# Substitutions in a minibinder against proteophosphoglycan 5

The target was proteophosphoglycan 5 from Actinomycetes, or possibly one domain of it.

Target sequence: MALVEVELPDPRRMRGRWAAFAAVCAARGWGDNCHADGPVWHYDDGGGNWADLHLIGDRAVLLGHDHEYSETYYATSAQYFEEPETDLLAGAPQWWAGPVRTTLATGAWVGFVYGFEDGGWLRAPYDLDDGFDSVNLPAADDLRCRELIVEFTRDAPDGVADPAAVAALVAADADVTEEQVAAVVGRSWDVAAGTAAARRFRA

Starting 77-residue binder: LSKQTLKYIAFVLYSAAPLSDEKMAETLDKIKKELKENPSGSISKEAFDEALSLAKKYKGKNKQVDSLLNILEEAAQ

Co-folded model of the target and the binder:
């Protein structure tokens, strides 16, 4: 019945990391993997593991799924596989439901739902692995984000694994310049697309 | 591929296809049956190849199917 605390950064502290990785993805031509569409920030690792952050004023809902490690079955997935349902909205405020309903309408399997309000993250009570840790959201961890950016730029012909350039891109907090993007991805990738993609997180 | 990943693949294909796609329905029933009956959580090559073919059929029509196609194609090698 009681909601469970989840240890995650404030969404405002996630923006720089999310936007920086989105710039790398878009510059490489993989903008569909990581982007902002108005108040919705999207991450997909390219292998079917994903998380979406829905901004609702000062509140947020984070939801997603890991195809291997989410043990929860909710709504249509519980019905389809005839598994015991984990009510991911048990005890949750009504405003969590909108993002969940919108996401389920796309046919997605939702493994976790976290709500942010008043400086903290909460989830429904359950003992199952909901898969969030395995999604390994780069926006949630500075080291993970920087390592992933370095990994994604390894194949760029004139990109560099320069920690200072990566740190500067993240620190720009979505207000990036083409110079900052180019310093990470090089000029042979689509720097303008990367810059535009990151700036969409400034809504 | 793990049992959980195969369930996810089946669910995404189920969600992407119209109910009138009888071949999809047959393939997904086969996968569900094999996953339930197989202690290791694997499926037959026939069921896997059918799932891959159906994922290709719906390529470009559902973003989650597009994401899963890489998993299926990698496993087919």
């Amino acid at each position: 019945m009681a909601l469970v605390e989840v240890e995650l950064p404030d969404p405002r502290r996630m923006r720089g990391r999310w936007a920086a990785f989105a710039a790398v993805c878009a510059a490489r031509g993989w903008g569909d993997n990581c982007h902002a569409d108005g108040p919705v920030w999207h991450y997909d690792d390219g292998g079917g593991n994903w998380a979406d952050l829905h901004l609702i004023g000062d509140r947020a809902v984070l939801l997603g799924h890991d195809h291997e490690y989410s043990e929860t079955y909710y709504a249509t997935s519980a019905q389809y596989f005839e598994e015991p349902e984990t009510d991911l909205l048990a005890g949750a405020p009504q405003w969590w439901a909108g993002p969940v309903r919108t996401t389920l309408a796309t046919g997605a399997w939702v493994g976790f739902v976290y709500g942010f309000e008043d400086g903290g993250w909460l989830r429904a009570p359950y003992d199952l692995d909901d898969g969030f840790d395995s999604v390994n959201l780069p926006a949630a961890d500075d080291l993970r984000c920087r390592e992933l950016i370095v990994e994604f730029t390894r194949d760029a012909p004139d990109g560099v694994a320069d920690p200072a350039a990566v740190a500067a891109l993240v620190a720009a907090d979505a207000d990036v310049t083409e110079e900052q993007v180019a310093a990470v991805v090089g000029r042979s990738w689509d720097v303008a697309a990367g810059t535009a993609a990151a700036r969409r997180f400034r809504a | 591929l793990s049992k959980q990943t195969l369930k996810y693949i089946a669910f995404v294909l189920y969600s992407a296809a119209p109910l009138s796609d009888e071949k999809m329905a047959e393939t997904l029933d086969k996968i569900k049956k094999e996953l339930k009956e197989n202690p290791s959580g694997s499926i037959s090559k026939e069921a896997f190849d059918e799932a891959l073919s159906l994922a290709k059929k719906y390529k470009g029509k559902n973003k989650q199917v597009d994401s899963l196609l890489n998993i299926l194609e990698e496993a087919a090698q």

The target site comprised helical residues including Tyr80 and Phe81, strand residues including His65, and loops carrying His67, Tyr73, Glu83 and Trp109. The binder faced it mainly through helix 1. All structures and binding effects here were computed, not measured. Each trial modified, and was compared with, the best binder so far, called the working design.

Trial 1. The binder received phenylalanine in place of Lys7 and aspartate in place of loop residue Asn62. Lys7 had hydrogen-bonded to target Tyr73, lain against Phe81 and Trp109, and formed a salt bridge with Glu83; Asn62 had grazed target Thr106. The predicted effect was strongly unfavorable, and the pair was dropped. The variant could not be placed reliably, perhaps because phenylalanine cannot make lysine's polar bonds.

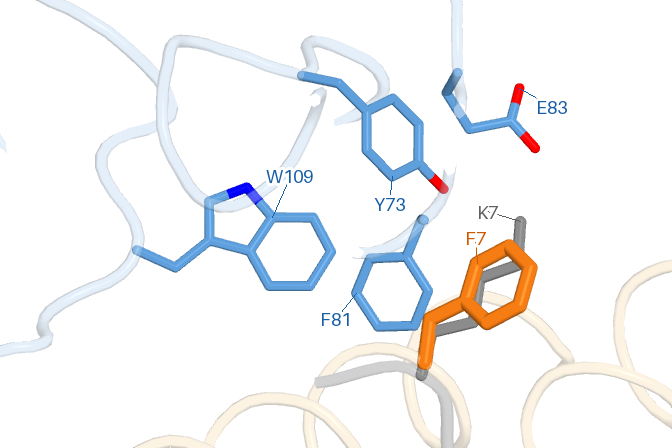
Phenylalanine (orange) in place of Lys7 (gray), with target Tyr73, Phe81, Glu83 and Trp109 (blue). Only one of the repeated predictions is pictured each time, with dashes for its possible hydrogen bonds; the text counts only contacts that most of the models share.

Trial 2. Isoleucine went in place of Phe11, which had rested against target Thr76, Ser77, Tyr80, Phe81 and Trp109. Tyrosine went in place of Lys32, in helix 2, which had touched target Tyr80 and hydrogen-bonded to its backbone. The modelled effect on binding was sharply negative, and both were discarded. No dependable binding arrangement emerged; either change could have disrupted the fit around Tyr80.

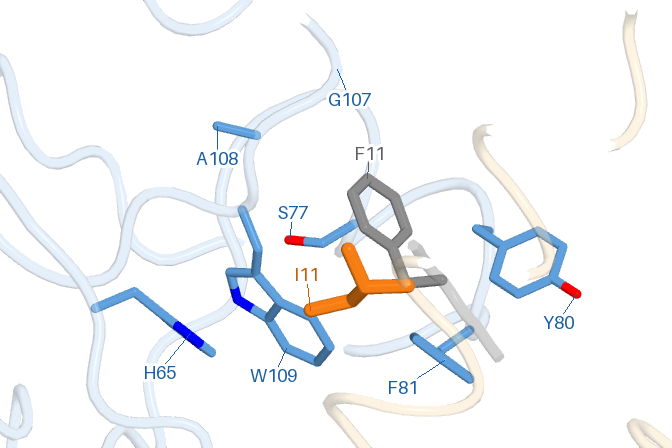
Isoleucine in place of Phe11, overlaid on the earlier pose, with target Tyr80, Phe81 and Trp109.

Trial 3. Leucine was put in place of Val65, a helix 4 residue without persistent target contact. Per the model, this probably left recognition intact, and valine stayed. Leu65 also remained off the interface, while contacts gained and lost elsewhere apparently balanced.

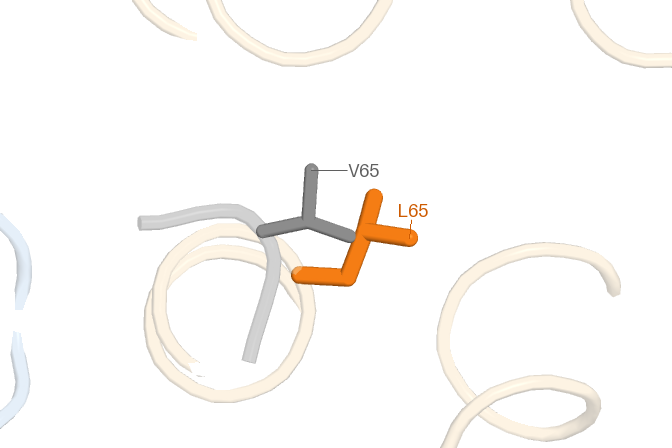
Leucine in place of Val65, with no target residue nearby.

Trial 4. Methionine went in place of Ser15, in helix 1, which had touched target Gly107 and hydrogen-bonded to its backbone. The substitution strengthened predicted binding and entered the working design. Met15 gave up the hydrogen bond but still lay against Gly107, and binder Lys63 reached target Asp44. A longer, nonpolar side chain probably covered this loop better.

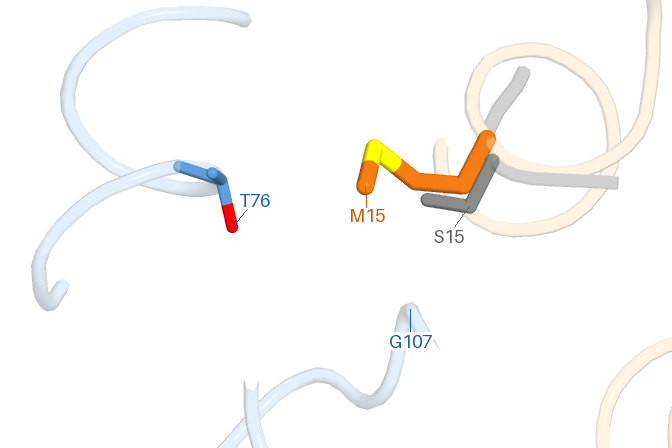
Methionine in place of Ser15, with target Thr76 and Gly107.

Trial 5. The binder received leucine in place of Lys30, in helix 2, and aspartate in place of loop residue Ser40. Neither original had lasting target contact. The computed effect was unfavorable, and neither was kept. The new residues also stayed off the target, but binder Ser2 lost target Glu68 and binder Lys32 lost its bond to target Tyr80, suggesting an indirect disturbance.

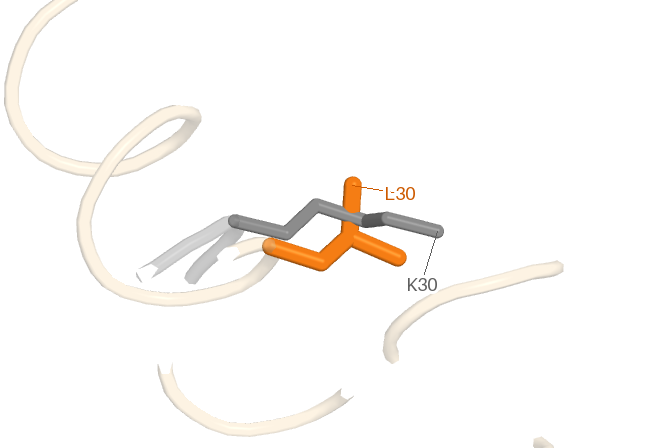
Leucine in place of Lys30, with no target residue nearby.

Trial 6. Glutamate was put in place of Lys23, which lay in helix 2, off the interface. The predicted effect on binding was negative, so lysine stayed. Glu23 did not engage the target, and the contacts did not explain the decline. Added negative charge may have suited this acidic target poorly, though only at this position could that be tested alone.

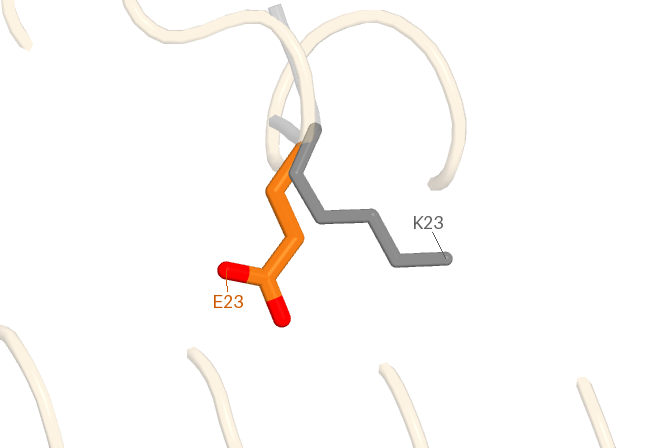
Glutamate in place of Lys23, with no target residue nearby.

Trial 7. Tyrosine went in place of Ser2, a loop residue touching target Glu68, and methionine in place of Tyr14, which had lain against target Tyr80 from helix 1. Per the model, the pair probably impaired recognition severely, and it was rejected. Tyr2 lost Glu68, while Met14 still met Tyr80. The lost loop contact or the missing aromatic ring may have been responsible.

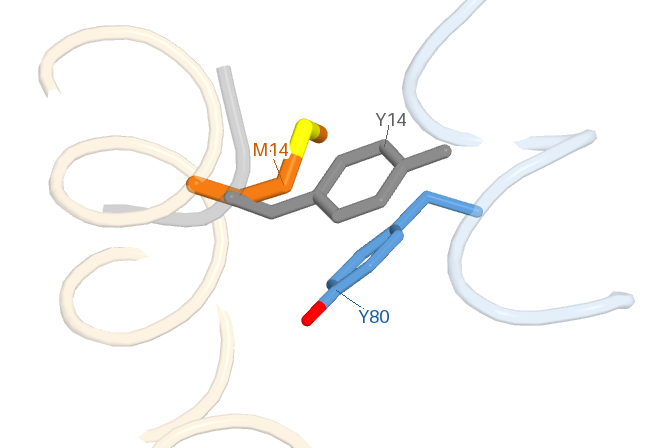
Methionine in place of Tyr14, with target Tyr80.

Trial 8. Helix 2 received leucine in place of Met24, which had no regular target contact, and alanine in place of Leu28, which had only brushed target Tyr80. Together they greatly strengthened predicted binding and joined the working design. Leu24 stayed off the target, while Ala28's backbone and binder Asp29 hydrogen-bonded to Tyr80. The smaller side chain plausibly let the helix approach that tyrosine, although neither substitution was tested alone.

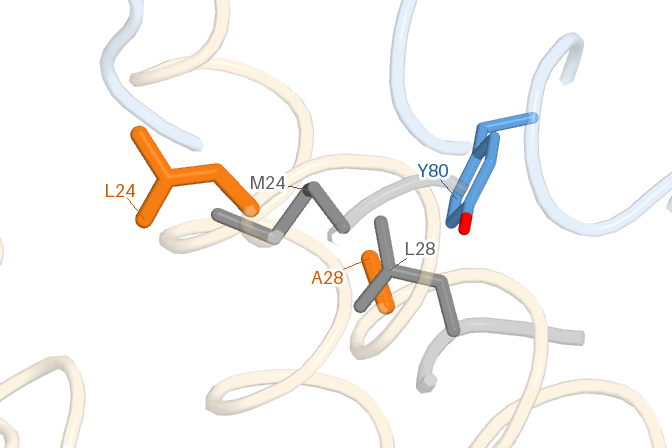
Alanine in place of Leu28 and leucine in place of Met24, with target Tyr80.

Trial 9. Leucine went in place of Phe11, which had sat among the target's aromatic residues, and glycine in place of Tyr14, which had contacted target Tyr80. The modelled effect was unfavorable, and both were dropped. Leu11 lost target Thr76, Gly14 scarcely reached Tyr80, and binder Ala28 lost its hydrogen bond. The smaller residues probably underfilled the site, and glycine may have loosened helix 1.

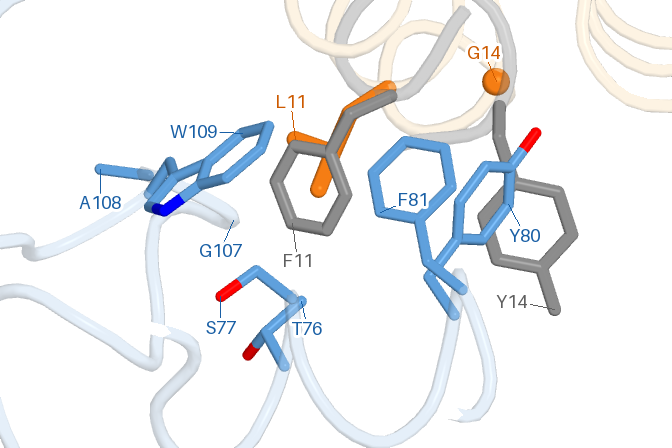
Leucine in place of Phe11 and glycine in place of Tyr14, with target Thr76, Tyr80, Phe81 and Trp109.

Trial 10. The binder received tryptophan in place of Ala28 and methionine in place of Lys32. Both originals had hydrogen-bonded to target Tyr80, and Lys32 had also touched Phe81. The computed effect on binding was strongly negative, and the pair was discarded. The model found no trustworthy placement. Tryptophan may have crowded Tyr80, and methionine lacked lysine's hydrogen-bonding amine.

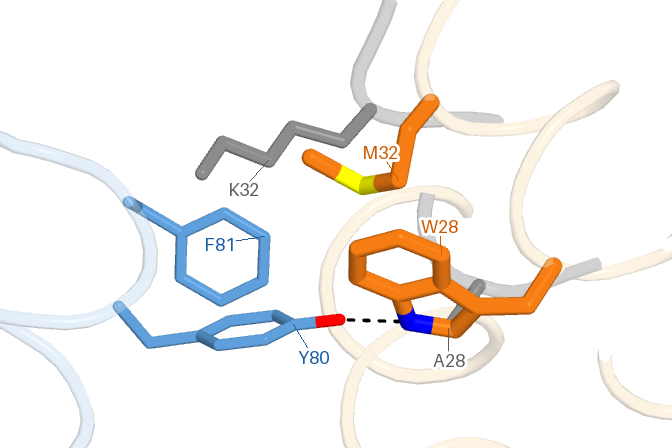
Tryptophan in place of Ala28 and methionine in place of Lys32, with target Tyr80 and Phe81.

Trial 11. Arginine was put in place of Lys56, in helix 3, away from the interface. Per the model, recognition was probably unaffected, and lysine was retained. Arg56 also stayed clear of the target, consistent with an exchange that preserved charge.

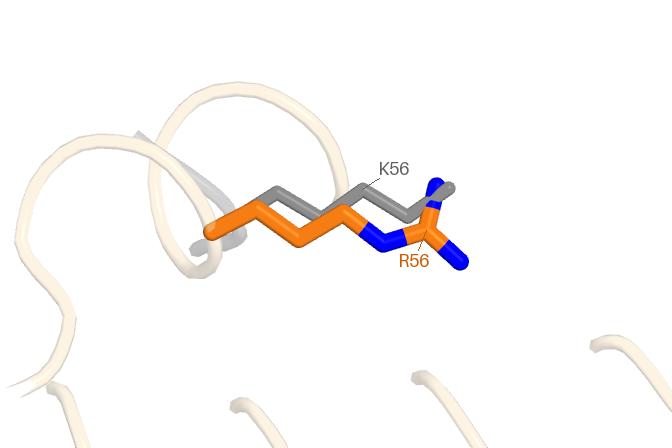
Arginine in place of Lys56, with no target residue nearby.

Trial 12. Glutamate went in place of Leu19, in helix 1, and alanine in place of Leu68, in helix 4. Neither leucine had consistently touched the target. The pair strengthened predicted binding and was carried forward. Neither new residue engaged the target, but binder Tyr8 reached target Gly48 and binder Ile71 regained target Gly47, while some contacts with Tyr73 and Phe81 lapsed. The helices may have resettled toward the target's glycine-rich loop.

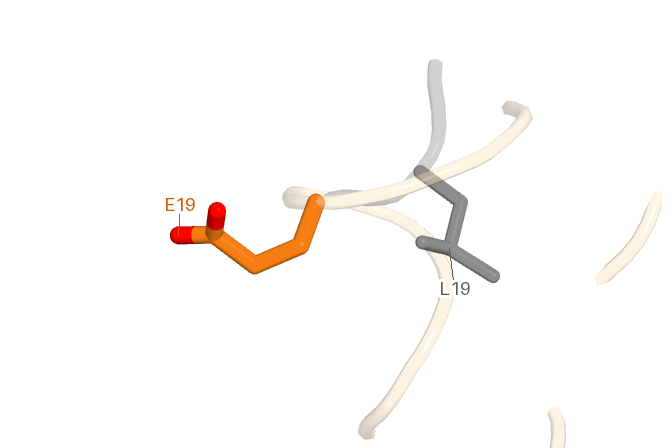
Glutamate in place of Leu19, with no target residue nearby.

Trial 13. The binder received lysine in place of Ala10, which had grazed target Tyr80 from helix 1, and arginine in place of Lys63, which had touched target Asp32 from helix 4. The predicted effect was highly unfavorable, and neither was kept. Lys10 lay against target Tyr80 and Phe81, and Arg63 hydrogen-bonded to target His42. Binder Ala28 and Asp29 lost their backbone bonds to Tyr80, suggesting that Lys10 intruded there.

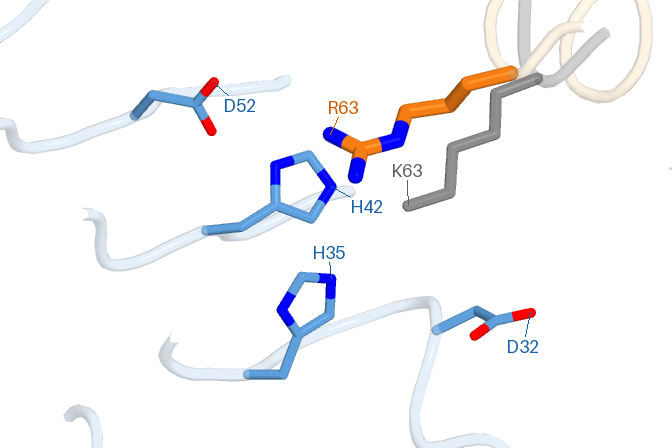
Arginine in place of Lys63, with target Asp32, His35, His42 and Asp52.

Trial 14. Phenylalanine went in place of Tyr8, which had contacted target Gly48, His65, His67 and Trp109, and glutamine in place of Ala10, at the edge of target Tyr80. The modelled effect on binding was markedly negative, and both were rejected. Phe8 kept the same partners. Gln10 touched target Phe81 and hydrogen-bonded to Tyr80, while binder Ala28 lost its own bond. Crowding at position 10 again seemed likely, though the missing hydroxyl could have contributed.

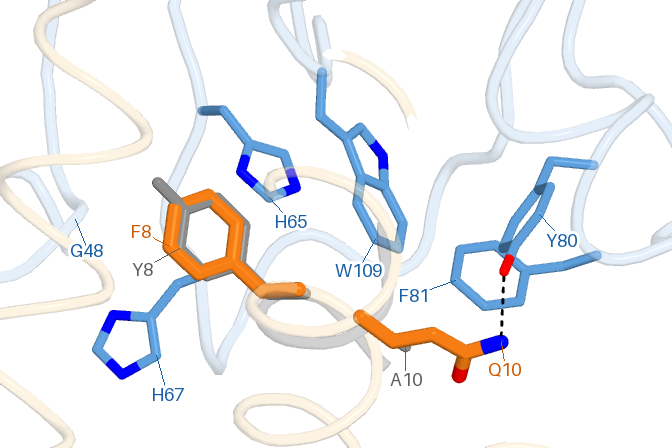
Phenylalanine in place of Tyr8 and glutamine in place of Ala10, with target His65, His67, Tyr80 and Trp109.

Trial 15. Serine went in place of Thr5, which had touched and hydrogen-bonded to target His67, and arginine in place of Lys63, beside target Asp32. Per the model, the pair probably left recognition intact, and it was not adopted. Ser5 kept the hydrogen bond but lost the packing; Arg63 kept Asp32 and added a salt bridge to target Asp44. Arginine's apparent tolerance here pointed toward Lys10 as the problem in trial 13.

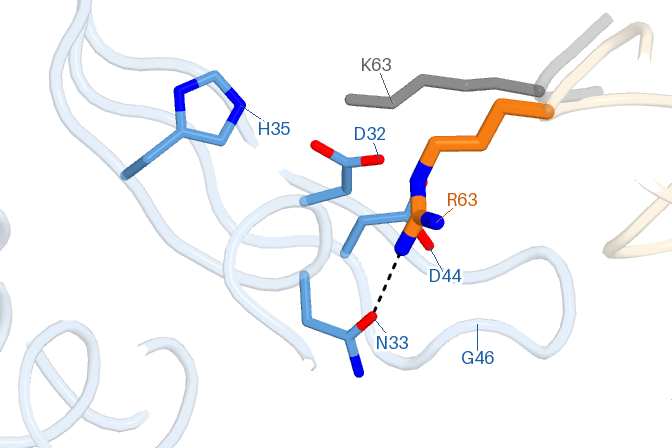
Arginine in place of Lys63, with target Asp32, His35 and Asp44.

Trial 16. The binder received tryptophan in place of Phe11, which had nestled against target Tyr80, Phe81 and Trp109, and valine in place of Ala28, whose backbone had bonded to Tyr80. The pair greatly weakened predicted binding and was dropped. Trp11 kept most partners and hydrogen-bonded to the backbone of target Gly107, but Val28 and binder Asp29 lacked the bonds to Tyr80. Extra bulk at either position may have displaced helix 2.

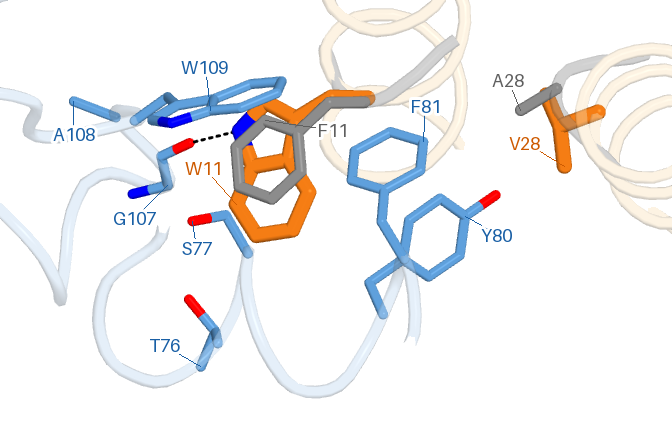
Tryptophan in place of Phe11 and valine in place of Ala28, with target Tyr80, Phe81, Gly107 and Trp109.

The best design came from trial 12 and carried Met15, Glu19, Leu24, Ala28 and Ala68. Its interface was confidently modelled, and its predicted binding far exceeded that of the starting binder.

Final binder: LSKQTLKYIAFVLYMAAPESDEKLAETADKIKKELKENPSGSISKEAFDEALSLAKKYKGKNKQVDSALNILEEAAQ

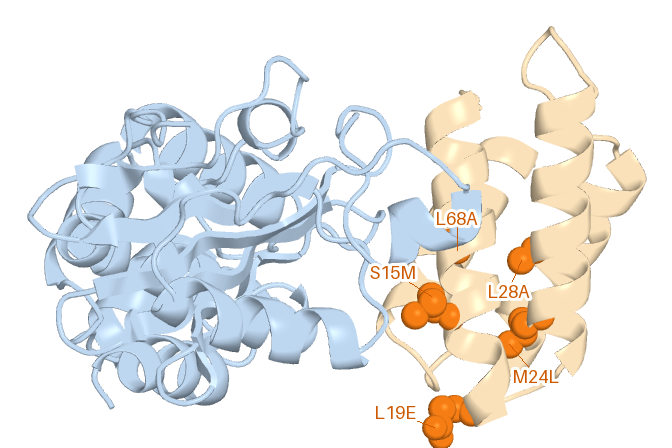
The final complex, with the target pale blue, the binder pale orange and substituted side chains as orange spheres.

The predictions favored a binder whose helix 1 carried the interface: a hydroxyl at position 5 for target His67, Lys7 for target Tyr73 and Glu83, and aromatic Tyr8, Phe11 and Tyr14 against the target's histidines and aromatic residues. They also favored nonpolar Met15 beside target Thr76 and Gly107. Around target Tyr80, they favored alanine at binder positions 10 and 28, apparently leaving room for hydrogen bonds from Ala28, Asp29 and Lys32. They disfavored variants that added bulk there, resized Phe11, or replaced Lys7, Tyr14 or Lys32, although those substitutions were tested only in pairs.